Sequence Swaps in a Three-Helix Minibinder against a Bacillota C1q Domain-Containing Protein

The target is a C1q domain-containing protein from Bacillota, and the binder is a 66-residue minibinder with three helices. Nothing here has been measured in a laboratory: the structures are predicted, and each effect is called from how a structure prediction model scores the interface.

Target sequence: MFSAYSTPPASGSNNNPLEFDQNAESVGTGITHTAGSSDFTVTAPGLYTAAFHTNAAPASGVNFPLTVTLLLQQNGTAVPGAAAQHTFHTSADNATLSFSFPLQISSTPSVLRVMAQGGNFLYSAASFSLYKIG

Starting binder sequence: SNYENMTPASRMIYDHYKRAIEEAIERGEPPPDYKKELKEYEDAGYISEEERRLLEEELEEVVRRN

Structure prediction before any mutation:
């Protein structure tokens, strides 16, 4: 098991992965993440559950409607079904974006990250958890 | 109040730094350099100059009250 989170609101943008500035819980040795980075490295093959949560709000000066997609990538490739999306219509909108998805990891090391697409936004209370379930 | 006039993005920033200031003061530590952090958000284009000034004013009040 491994978890990380973001404490200060962070800047998100199109085609840049989310960063998690704090490491929280760690059980076992098959998952590593450097605090402040975006990449989670898995070194033990198995079945995992990935869980992600954040609050998000549009950045200053963006054009509306703005659709932000947050998606899990494995080795740079989107994991089908592990995504969340929201369309902001005004600067007064905000959102919670989350996903939870089982992931078979057969080839290691495998690098996981949460990729952002759409435009500029702020995110806070972001968390990422990875559990080996088999 | 000015909090209710903030955008959700500004409220995220305010809530975080208000909490950080209050916790630092409870521990007898200097508050975070929130003015520097706010300028970084503005320089990156994530908050406007108007939003930065409002946030500075509201967070200065938090420091004064504590």
């Amino acid at each position: 098991m491994f978890s990380a989170y973001s404490t200060p609101p962070a800047s998100g943008s199109n085609n840049n992965p989310l960063e998690f500035d704090q490491n929280a819980e760690s059980v076992g040795t098959g998952i590593t993440h450097t605090a402040g980075s975006s990449d989670f490295t898995v070194t033990a093959p198995g079945l995992y559950t990935a869980a992600f949560h954040t609050n998000a709000a549009p950045a200053s000066g963006v054009n509306f409607p703005l659709t932000v997609t947050l998606l899990l990538q494995q080795n740079g490739t989107a994991v089908p079904g592990a995504a969340a999306q929201h369309t902001f219509h005004t600067s007064a909108d905000n959102a919670t974006l989350s996903f939870s998805f089982p992931l078979q990891i057969s080839s290691t090391p495998s690098v996981l990250r949460v990729m952002a697409q759409g435009g500029n936004f702020l995110y806070s209370a972001a968390s990422f958890s990875l559990y080996k379930i088999g | 109040s000015n909090y209710e006039n903030m955008t959700p993005a500004s409220r995220m920033i305010y809530d975080h730094y208000k909490r950080a200031i209050e916790e630092a003061i409870e521990r007898g530590e200097p508050p975070p350099d929130y003015k520097k952090e706010l300028k970084e958000y503005e320089d990156a284009g994530y908050i406007s100059e108007e939003e930065r000034r409002l946030l500075e004013e509201e967070l200065e009040e938090v420091v004064r009250r504590n």

In the starting model, helix 1 of the binder supplies much of the contact. Its Met12 lies over target residues Pro9, Asn55, Ala56, Ala57, Leu122 and Ser124, a mostly nonpolar patch with polar edges. Beside it, Ile13 rests on target Pro9, and Pro8 reaches target Ala92 and Asn94. The side chain of His16 hydrogen-bonds to the backbone of target Thr7 and lies against target Thr7, Pro8 and Pro9. From helix 2, the Tyr41 side chain hydrogen-bonds to the backbone of target Pro9 and also covers Leu122. In the loop that follows, Tyr46 spreads over target Ser11, Gly12, Ala59, Asn120, Phe121 and Leu122. Its side chain hydrogen-bonds to the backbone of Gly12, and its own backbone pairs with that of target Ser60. This design is the first baseline.

The first mutant carries Glu51 to Asp, in helix 3. Predicted binding of this binder to the target, given that swap, stays level. Glu51 makes only a slight contact with target Ser60 in the baseline, and the shorter Asp51 makes no lasting one. Both side chains are acidic, so the swap keeps the charge, which may be why little changes. Two contacts elsewhere also go missing, the His16 hydrogen bond to the Thr7 backbone and the Tyr46 contact with Gly12, without a visible cost. The baseline keeps Glu51.

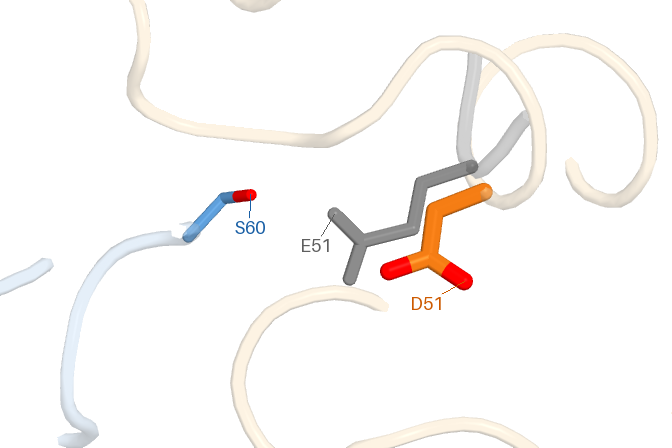
Close-up of Glu51 to Asp near target Ser60, with the old side chain in gray, the new one in orange and the target's residue in blue. Here and below, any dashes link polar atoms that lie close in one sampled model; the discussion ignores those that don't recur across predictions.

The next mutant carries Ala9 to Met, in helix 1. What this swap is predicted to do to binding is weaken it. Ala9 is a small residue that only grazes target Ala57, Pro58 and Leu122. The model does not place Met9 with confidence, so there are no new contacts to compare. A likely reason is size: the longer side chain may not fit where Ala9 sits close to the target. Ala9 stays in the baseline.

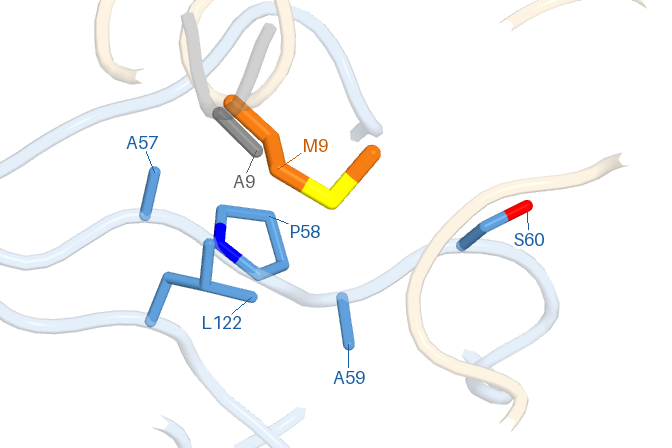
Close-up of Ala9 to Met, with target residues Ala57, Pro58, Ala59, Ser60 and Leu122.

Tyr46 to Trp comes next, in the loop after helix 2. In this variant, recognition of the target is predicted to be poorer than in the baseline. Tyr46 has broad contacts, from target Ser11 to Leu122, along with its hydrogen bond to the Gly12 backbone and the backbone pairing with Ser60. Trp46 has no reliable placement in the model, so which of these survive is unknown. Trp is larger than Tyr, and its extra bulk may be hard to accommodate here. The baseline keeps Tyr46.

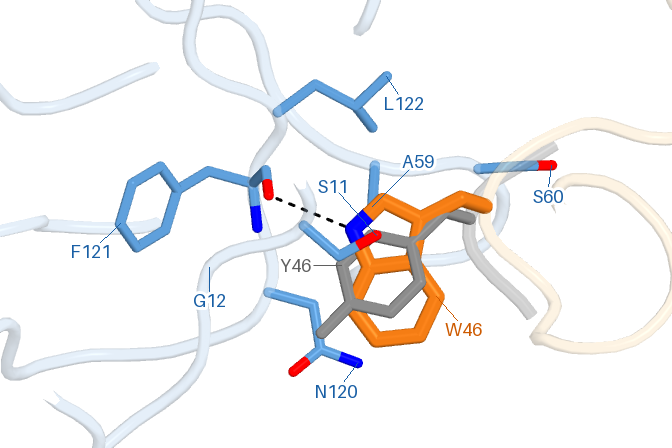
Close-up of Tyr46 to Trp, with target residues Ser11, Gly12, Ala59, Ser60, Asn120, Phe121 and Leu122.

The following mutant carries Met12 to Phe, in helix 1. In the model, this swap renders the binder stickier toward the target, a plain predicted gain. Phe12 keeps the contacts of Met12 with target Pro9, Asn55, Ala56, Ala57 and Ser124. It gives up Leu122, but the neighboring Ile13 now reaches that residue. A flat aromatic ring may suit this largely nonpolar patch better than the flexible Met side chain. Phe12 is carried forward, and the design containing it becomes the baseline.

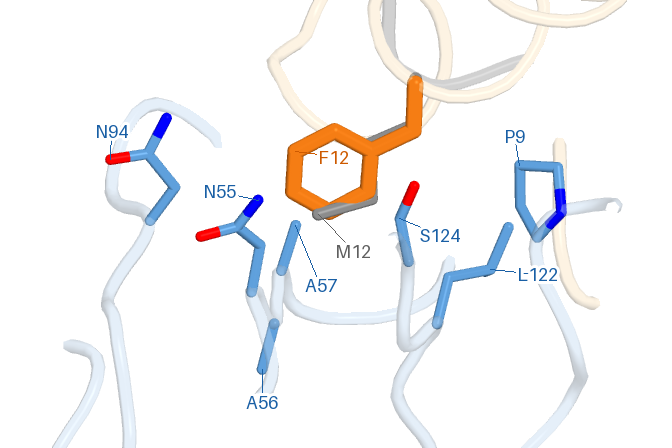
Close-up of Met12 to Phe, with target residues Pro9, Asn55, Ala56, Ala57, Asn94, Leu122 and Ser124.

Helix 3 is changed again, with Glu51 to Ile. Predicted binding of this binder to the target, given this swap, drops sharply. Glu51 has only its slight contact with target Ser60 to lose, and the model offers no trustworthy position for Ile51. Ile is nonpolar and uncharged, whereas Asp at this position held level, so the loss of the acidic group may matter. So large a drop is still more than the one weak contact accounts for. The baseline keeps Glu51.

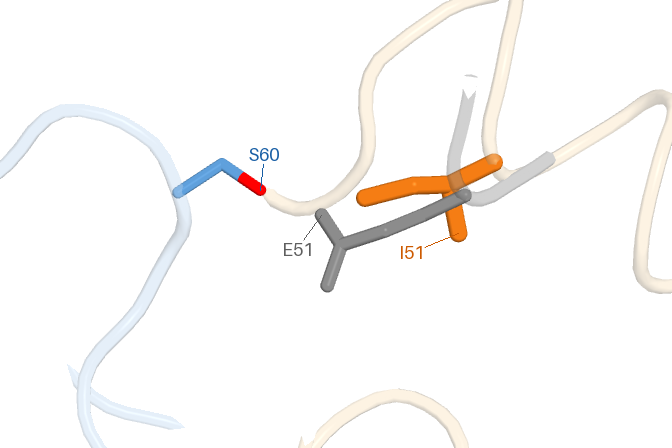
Close-up of Glu51 to Ile near target Ser60.

Two swaps come together in the next mutant: Phe12 to Trp in helix 1 and Tyr41 to Phe in helix 2. What the pair is predicted to do to binding is weaken it severely. In the baseline, Phe12 covers target Pro9, Asn55, Ala56, Ala57 and Ser124, while Tyr41 hydrogen-bonds to the Pro9 backbone and touches Leu122. Neither new side chain is placed with confidence. Phe41 lacks the hydroxyl of Tyr, and Trp12 is bulkier than Phe, so either swap could contribute. The mutant cannot separate them, and both original residues stay.

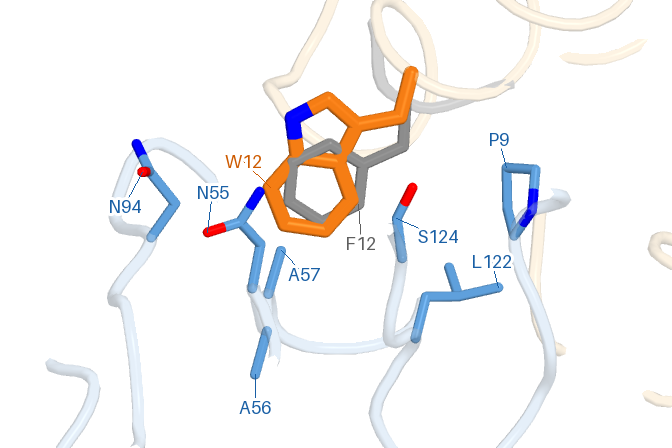
Close-up of Phe12 to Trp, with target residues Pro9, Asn55, Ala56, Ala57, Asn94, Leu122 and Ser124.

Position 12 is then taken from Phe to Leu. In this variant, recognition of the target is predicted to be poorer than in the baseline. Leu12 contacts target Leu122 but no longer covers Pro9, Asn55, Ala56, Ala57 or Ser124. Leu is nonpolar, as the patch would seem to ask, but it is smaller than Phe and has no ring, which probably leaves more of the surface uncovered. Phe12 stays in the baseline.

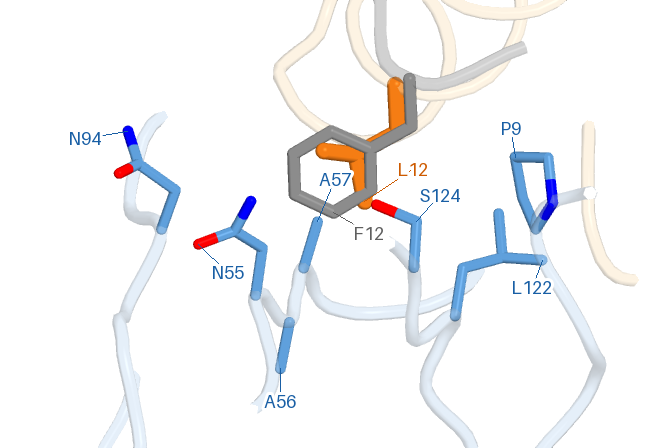
Close-up of Phe12 to Leu, with target residues Pro9, Asn55, Ala56, Ala57, Asn94, Leu122 and Ser124.

The same residue next goes from Phe12 to Glu. In the model, this swap renders the binder far less sticky toward the target. The baseline ring lies against target Pro9, Ala56 and Ala57 as well as Asn55 and Ser124, while Glu12 has no dependable placement. A negative charge is a poor match for a surface this rich in nonpolar residues, which probably explains much of the loss. The baseline keeps Phe12.

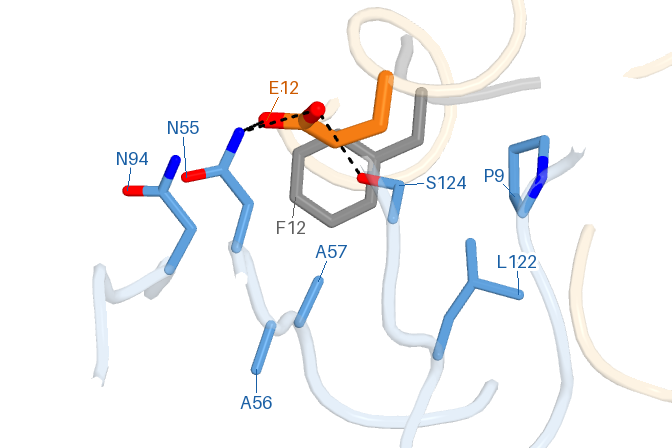
Close-up of Phe12 to Glu, with target residues Pro9, Asn55, Ala56, Ala57, Asn94, Leu122 and Ser124.

Another mutant carries Phe12 to Pro. Predicted binding of this binder to the target, given this swap, falls steeply. The model gives no confident position for Pro12, so the contacts that Phe12 makes with target Pro9, Asn55, Ala56, Ala57 and Ser124 have no clear replacement. Pro is nonpolar but much smaller than Phe, and it also fits poorly within a helix, so this swap may disturb the binder as well as its contact surface. Phe12 remains.

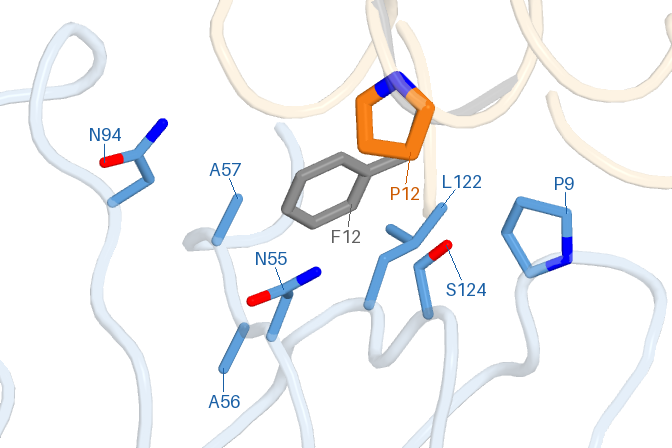
Close-up of Phe12 to Pro, laid onto the earlier design's pose, with target residues Pro9, Asn55, Ala56, Ala57, Asn94, Leu122 and Ser124.

Also in helix 1, the next mutant carries Ser10 to Thr. What this swap is predicted to do to binding is leave it as is. Neither Ser10 nor Thr10 has a lasting contact with the target. The two side chains are both small and carry a hydroxyl, so a level result is unsurprising at a position that takes no direct part in the interface. The baseline keeps Ser10.

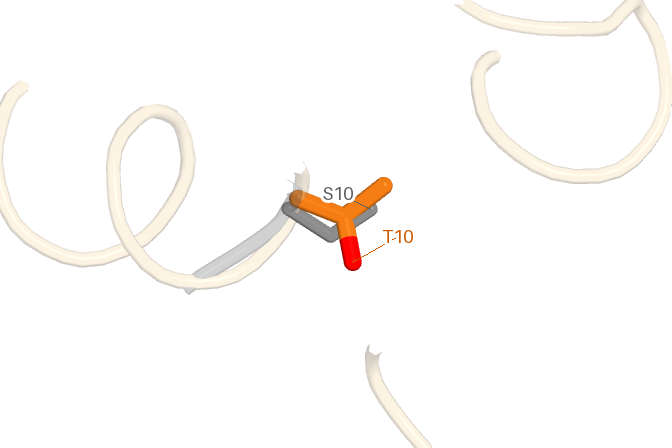
Close-up of Ser10 to Thr, with no target residue close enough to be drawn.

The loop residue is changed again, this time from Tyr46 to Ser. In this variant, recognition of the target is predicted to equal that of the baseline. Ser46 gives up the wide spread of Tyr46 and its hydrogen bond to the Gly12 backbone. It keeps the backbone pairing with target Ser60 and the contact with Leu122, and it gains a hydrogen bond to target Ser11. The small polar side chain may offset its lost area with this new bond. With no predicted gain, the baseline keeps Tyr46.

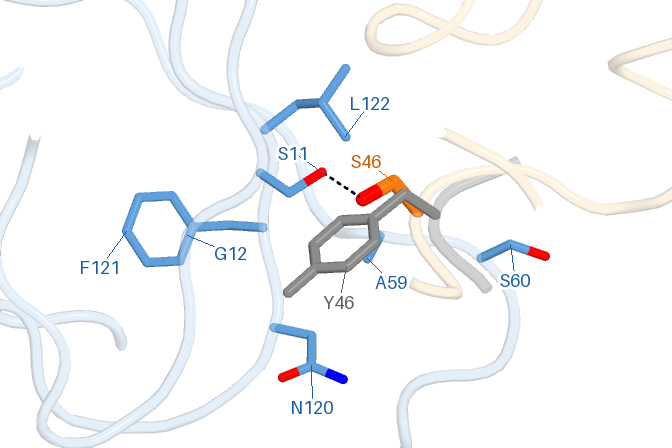
Close-up of Tyr46 to Ser, with target residues Ser11, Gly12, Ala59, Ser60, Asn120, Phe121 and Leu122.

Ile13 to Lys follows, in helix 1. In the model, this swap renders the binder much less sticky toward the target. Ile13 rests on target Pro9 and Leu122, both nonpolar, and no confident position emerges for Lys13. Placing a positive charge where a nonpolar side chain meets nonpolar residues is probably costly. The baseline keeps Ile13.

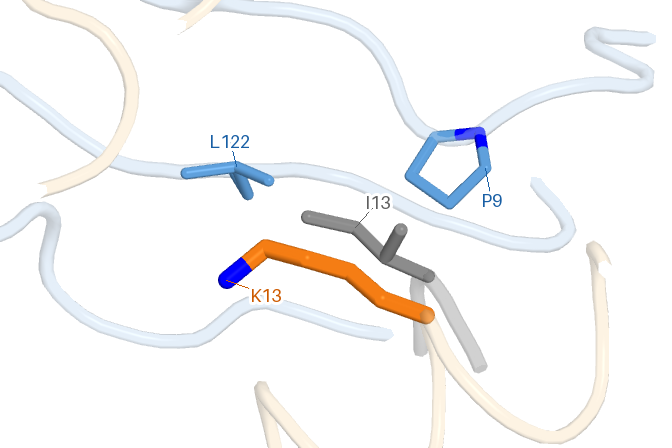
Close-up of Ile13 to Lys, laid onto the earlier design's pose, with target residues Pro9 and Leu122.

One helical turn further along, the next mutant carries His16 to Leu. Predicted binding of this binder to the target, given this swap, drops by a wide margin. The side chain of His16 hydrogen-bonds to the backbone of target Thr7 and lies against Thr7, Pro8 and Pro9. Leu16 cannot make such a hydrogen bond through its side chain, and the model does not settle on a place for it. The loss of polarity is a plausible cause. His16 stays.

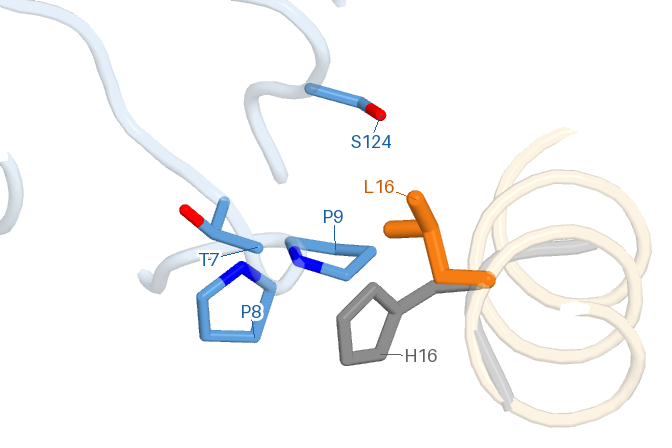
Close-up of His16 to Leu, laid onto the earlier design's pose, with target residues Thr7, Pro8, Pro9 and Ser124.

The next mutant carries Ser48 to Thr, in the loop leading to helix 3. What this swap is predicted to do to binding is weaken it greatly. Ser48 only skims target Ser60, and Thr48 is not confidently placed. Thr keeps the hydroxyl and adds just one methyl group, so the contacts do not explain why the predicted loss is so large. The baseline keeps Ser48.

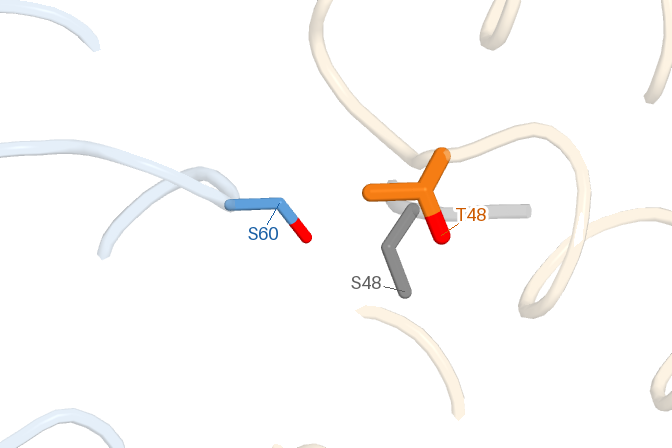
Close-up of Ser48 to Thr near target Ser60.

Tyr46 to Ile is the next swap in the loop after helix 2. In this variant, recognition of the target is predicted to be improved over the baseline. Ile46 keeps target Ser11, Leu122 and the backbone pairing with Ser60, but drops the hydrogen bond to the Gly12 backbone and several other contacts. Elsewhere, Pro8 gains target Asp93, while Phe12 gains Asn94 and Leu122 and loses Pro9 and Ala56. Ile is smaller than Tyr, which may let the neighboring parts settle differently, though the contacts do not prove it. Ile46 joins Phe12 in the new baseline.

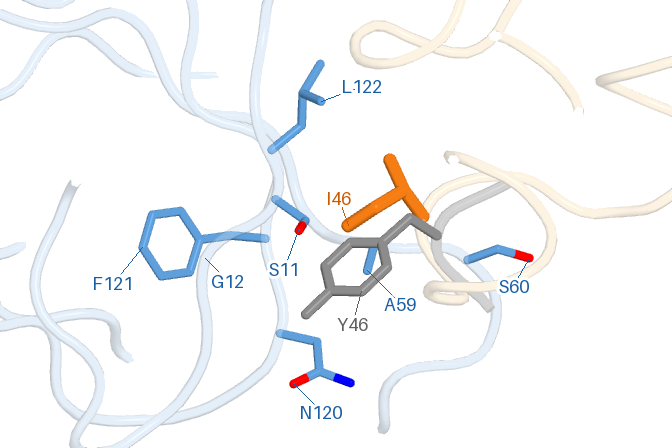
Close-up of Tyr46 to Ile, with target residues Ser11, Gly12, Ala59, Ser60, Asn120, Phe121 and Leu122.

Helix 1 is changed next, with His16 to Tyr. In the model, this swap renders the binder no more or less sticky toward the target. Tyr16 lies against the same target residues as His16 does in this baseline: Thr7, Pro8 and Pro9. Both side chains pair an aromatic ring with a polar group, a likely reason that one can stand in for the other. The baseline keeps His16.

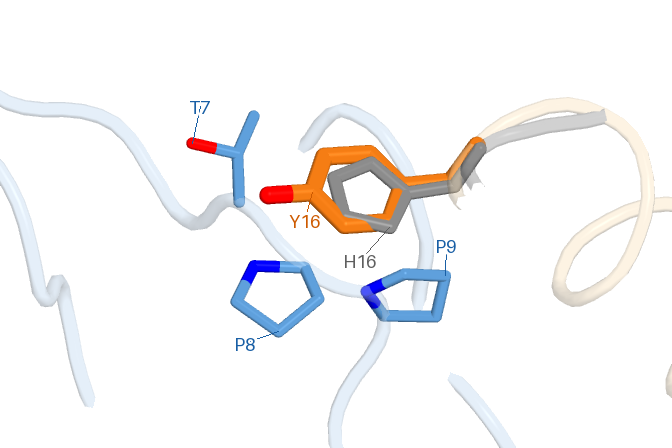
Close-up of His16 to Tyr, with target residues Thr7, Pro8 and Pro9.

Another double mutant carries Pro8 to Ala, at the start of helix 1, and Ile46 to Thr, in the loop. Predicted binding of this binder to the target, given both swaps, rises. Ala8 gives up target Asp93 but keeps Ala92 and Asn94, and its backbone now pairs with that of target Ser91. Thr46 keeps Leu122 and the backbone pairing with Ser60, and it adds a hydrogen bond to target Ser11. The binder's own Thr7 also reaches Ser91, while Gly45 loses a backbone bond to Ser60. Thr brings a hydroxyl that Ile lacks, which fits the new bond to Ser11, but the gain belongs to the pair and cannot be divided. Both swaps are carried forward with Phe12.

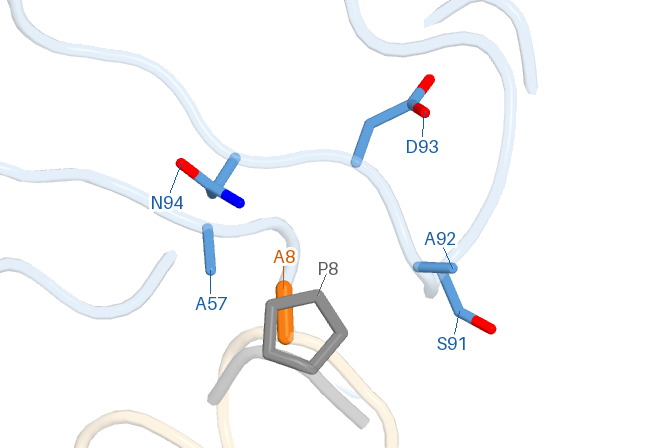
Close-up of Pro8 to Ala, with target residues Ala57, Ser91, Ala92, Asp93 and Asn94.

The next mutant returns to helix 3 with Glu51 to Tyr. What this swap is predicted to do to binding is weaken it. In this baseline Glu51 hydrogen-bonds to target Ser60, a firmer contact than the slight touch seen at the start, and Tyr51 has no lasting contact with the target. Tyr is bulkier and lacks the acidic group, either of which may explain the lost bond. Glu51 stays.

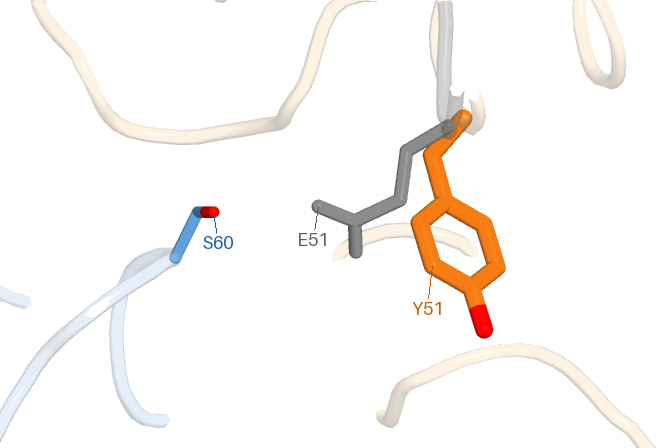
Close-up of Glu51 to Tyr near target Ser60.

The best design is therefore the one with Ala8, Phe12 and Thr46, and it is predicted to bind far better than the starting design.

Final binder sequence: SNYENMTAASRFIYDHYKRAIEEAIERGEPPPDYKKELKEYEDAGTISEEERRLLEEELEEVVRRN

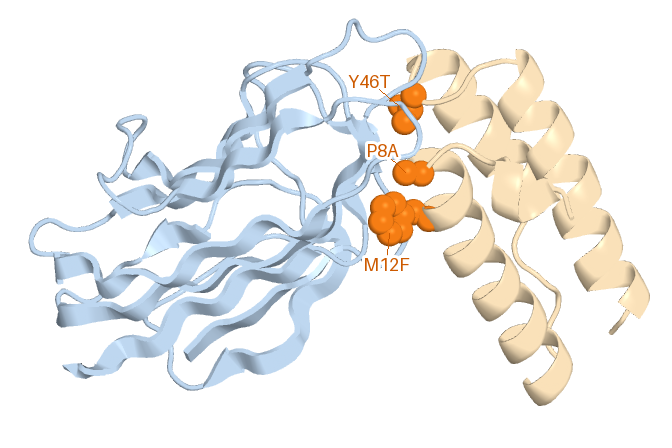
The whole final complex, with the target in pale blue, the binder in pale orange and the side chains that differ from the start shown as orange spheres.

Taken together, the predictions favor a binder whose first helix presents a nonpolar face to the target with a polar-capable ring at one end. Position 12 is central: Phe, over target Asn55, Ala57, Asn94, Leu122 and Ser124, is favored over Met and Leu, while Glu and Pro are to be avoided. Trp there is doubtful, since it was tried only alongside a change at Tyr41. Position 13 calls for a nonpolar side chain such as Ile against Pro9 and Leu122, not a charged Lys. Position 16 favors an aromatic ring with a polar group, His or Tyr, near Thr7, Pro8 and Pro9, and disfavors Leu.

Position 9 favors small Ala over Met. At position 8, Ala goes with a backbone bond to target Ser91, though its benefit was never separated from that of Thr46. Position 46 does not need a large aromatic: Ser matches Tyr, Ile improves on it, and Thr appears in the best design, whereas Trp is disfavored. Tyr41 is worth keeping for its contacts with Pro9 and Leu122, although its own contribution remains untested. Near target Ser60, position 51 favors an acidic side chain over Ile or Tyr, and Ser48 is best left alone, for reasons the contacts do not reveal.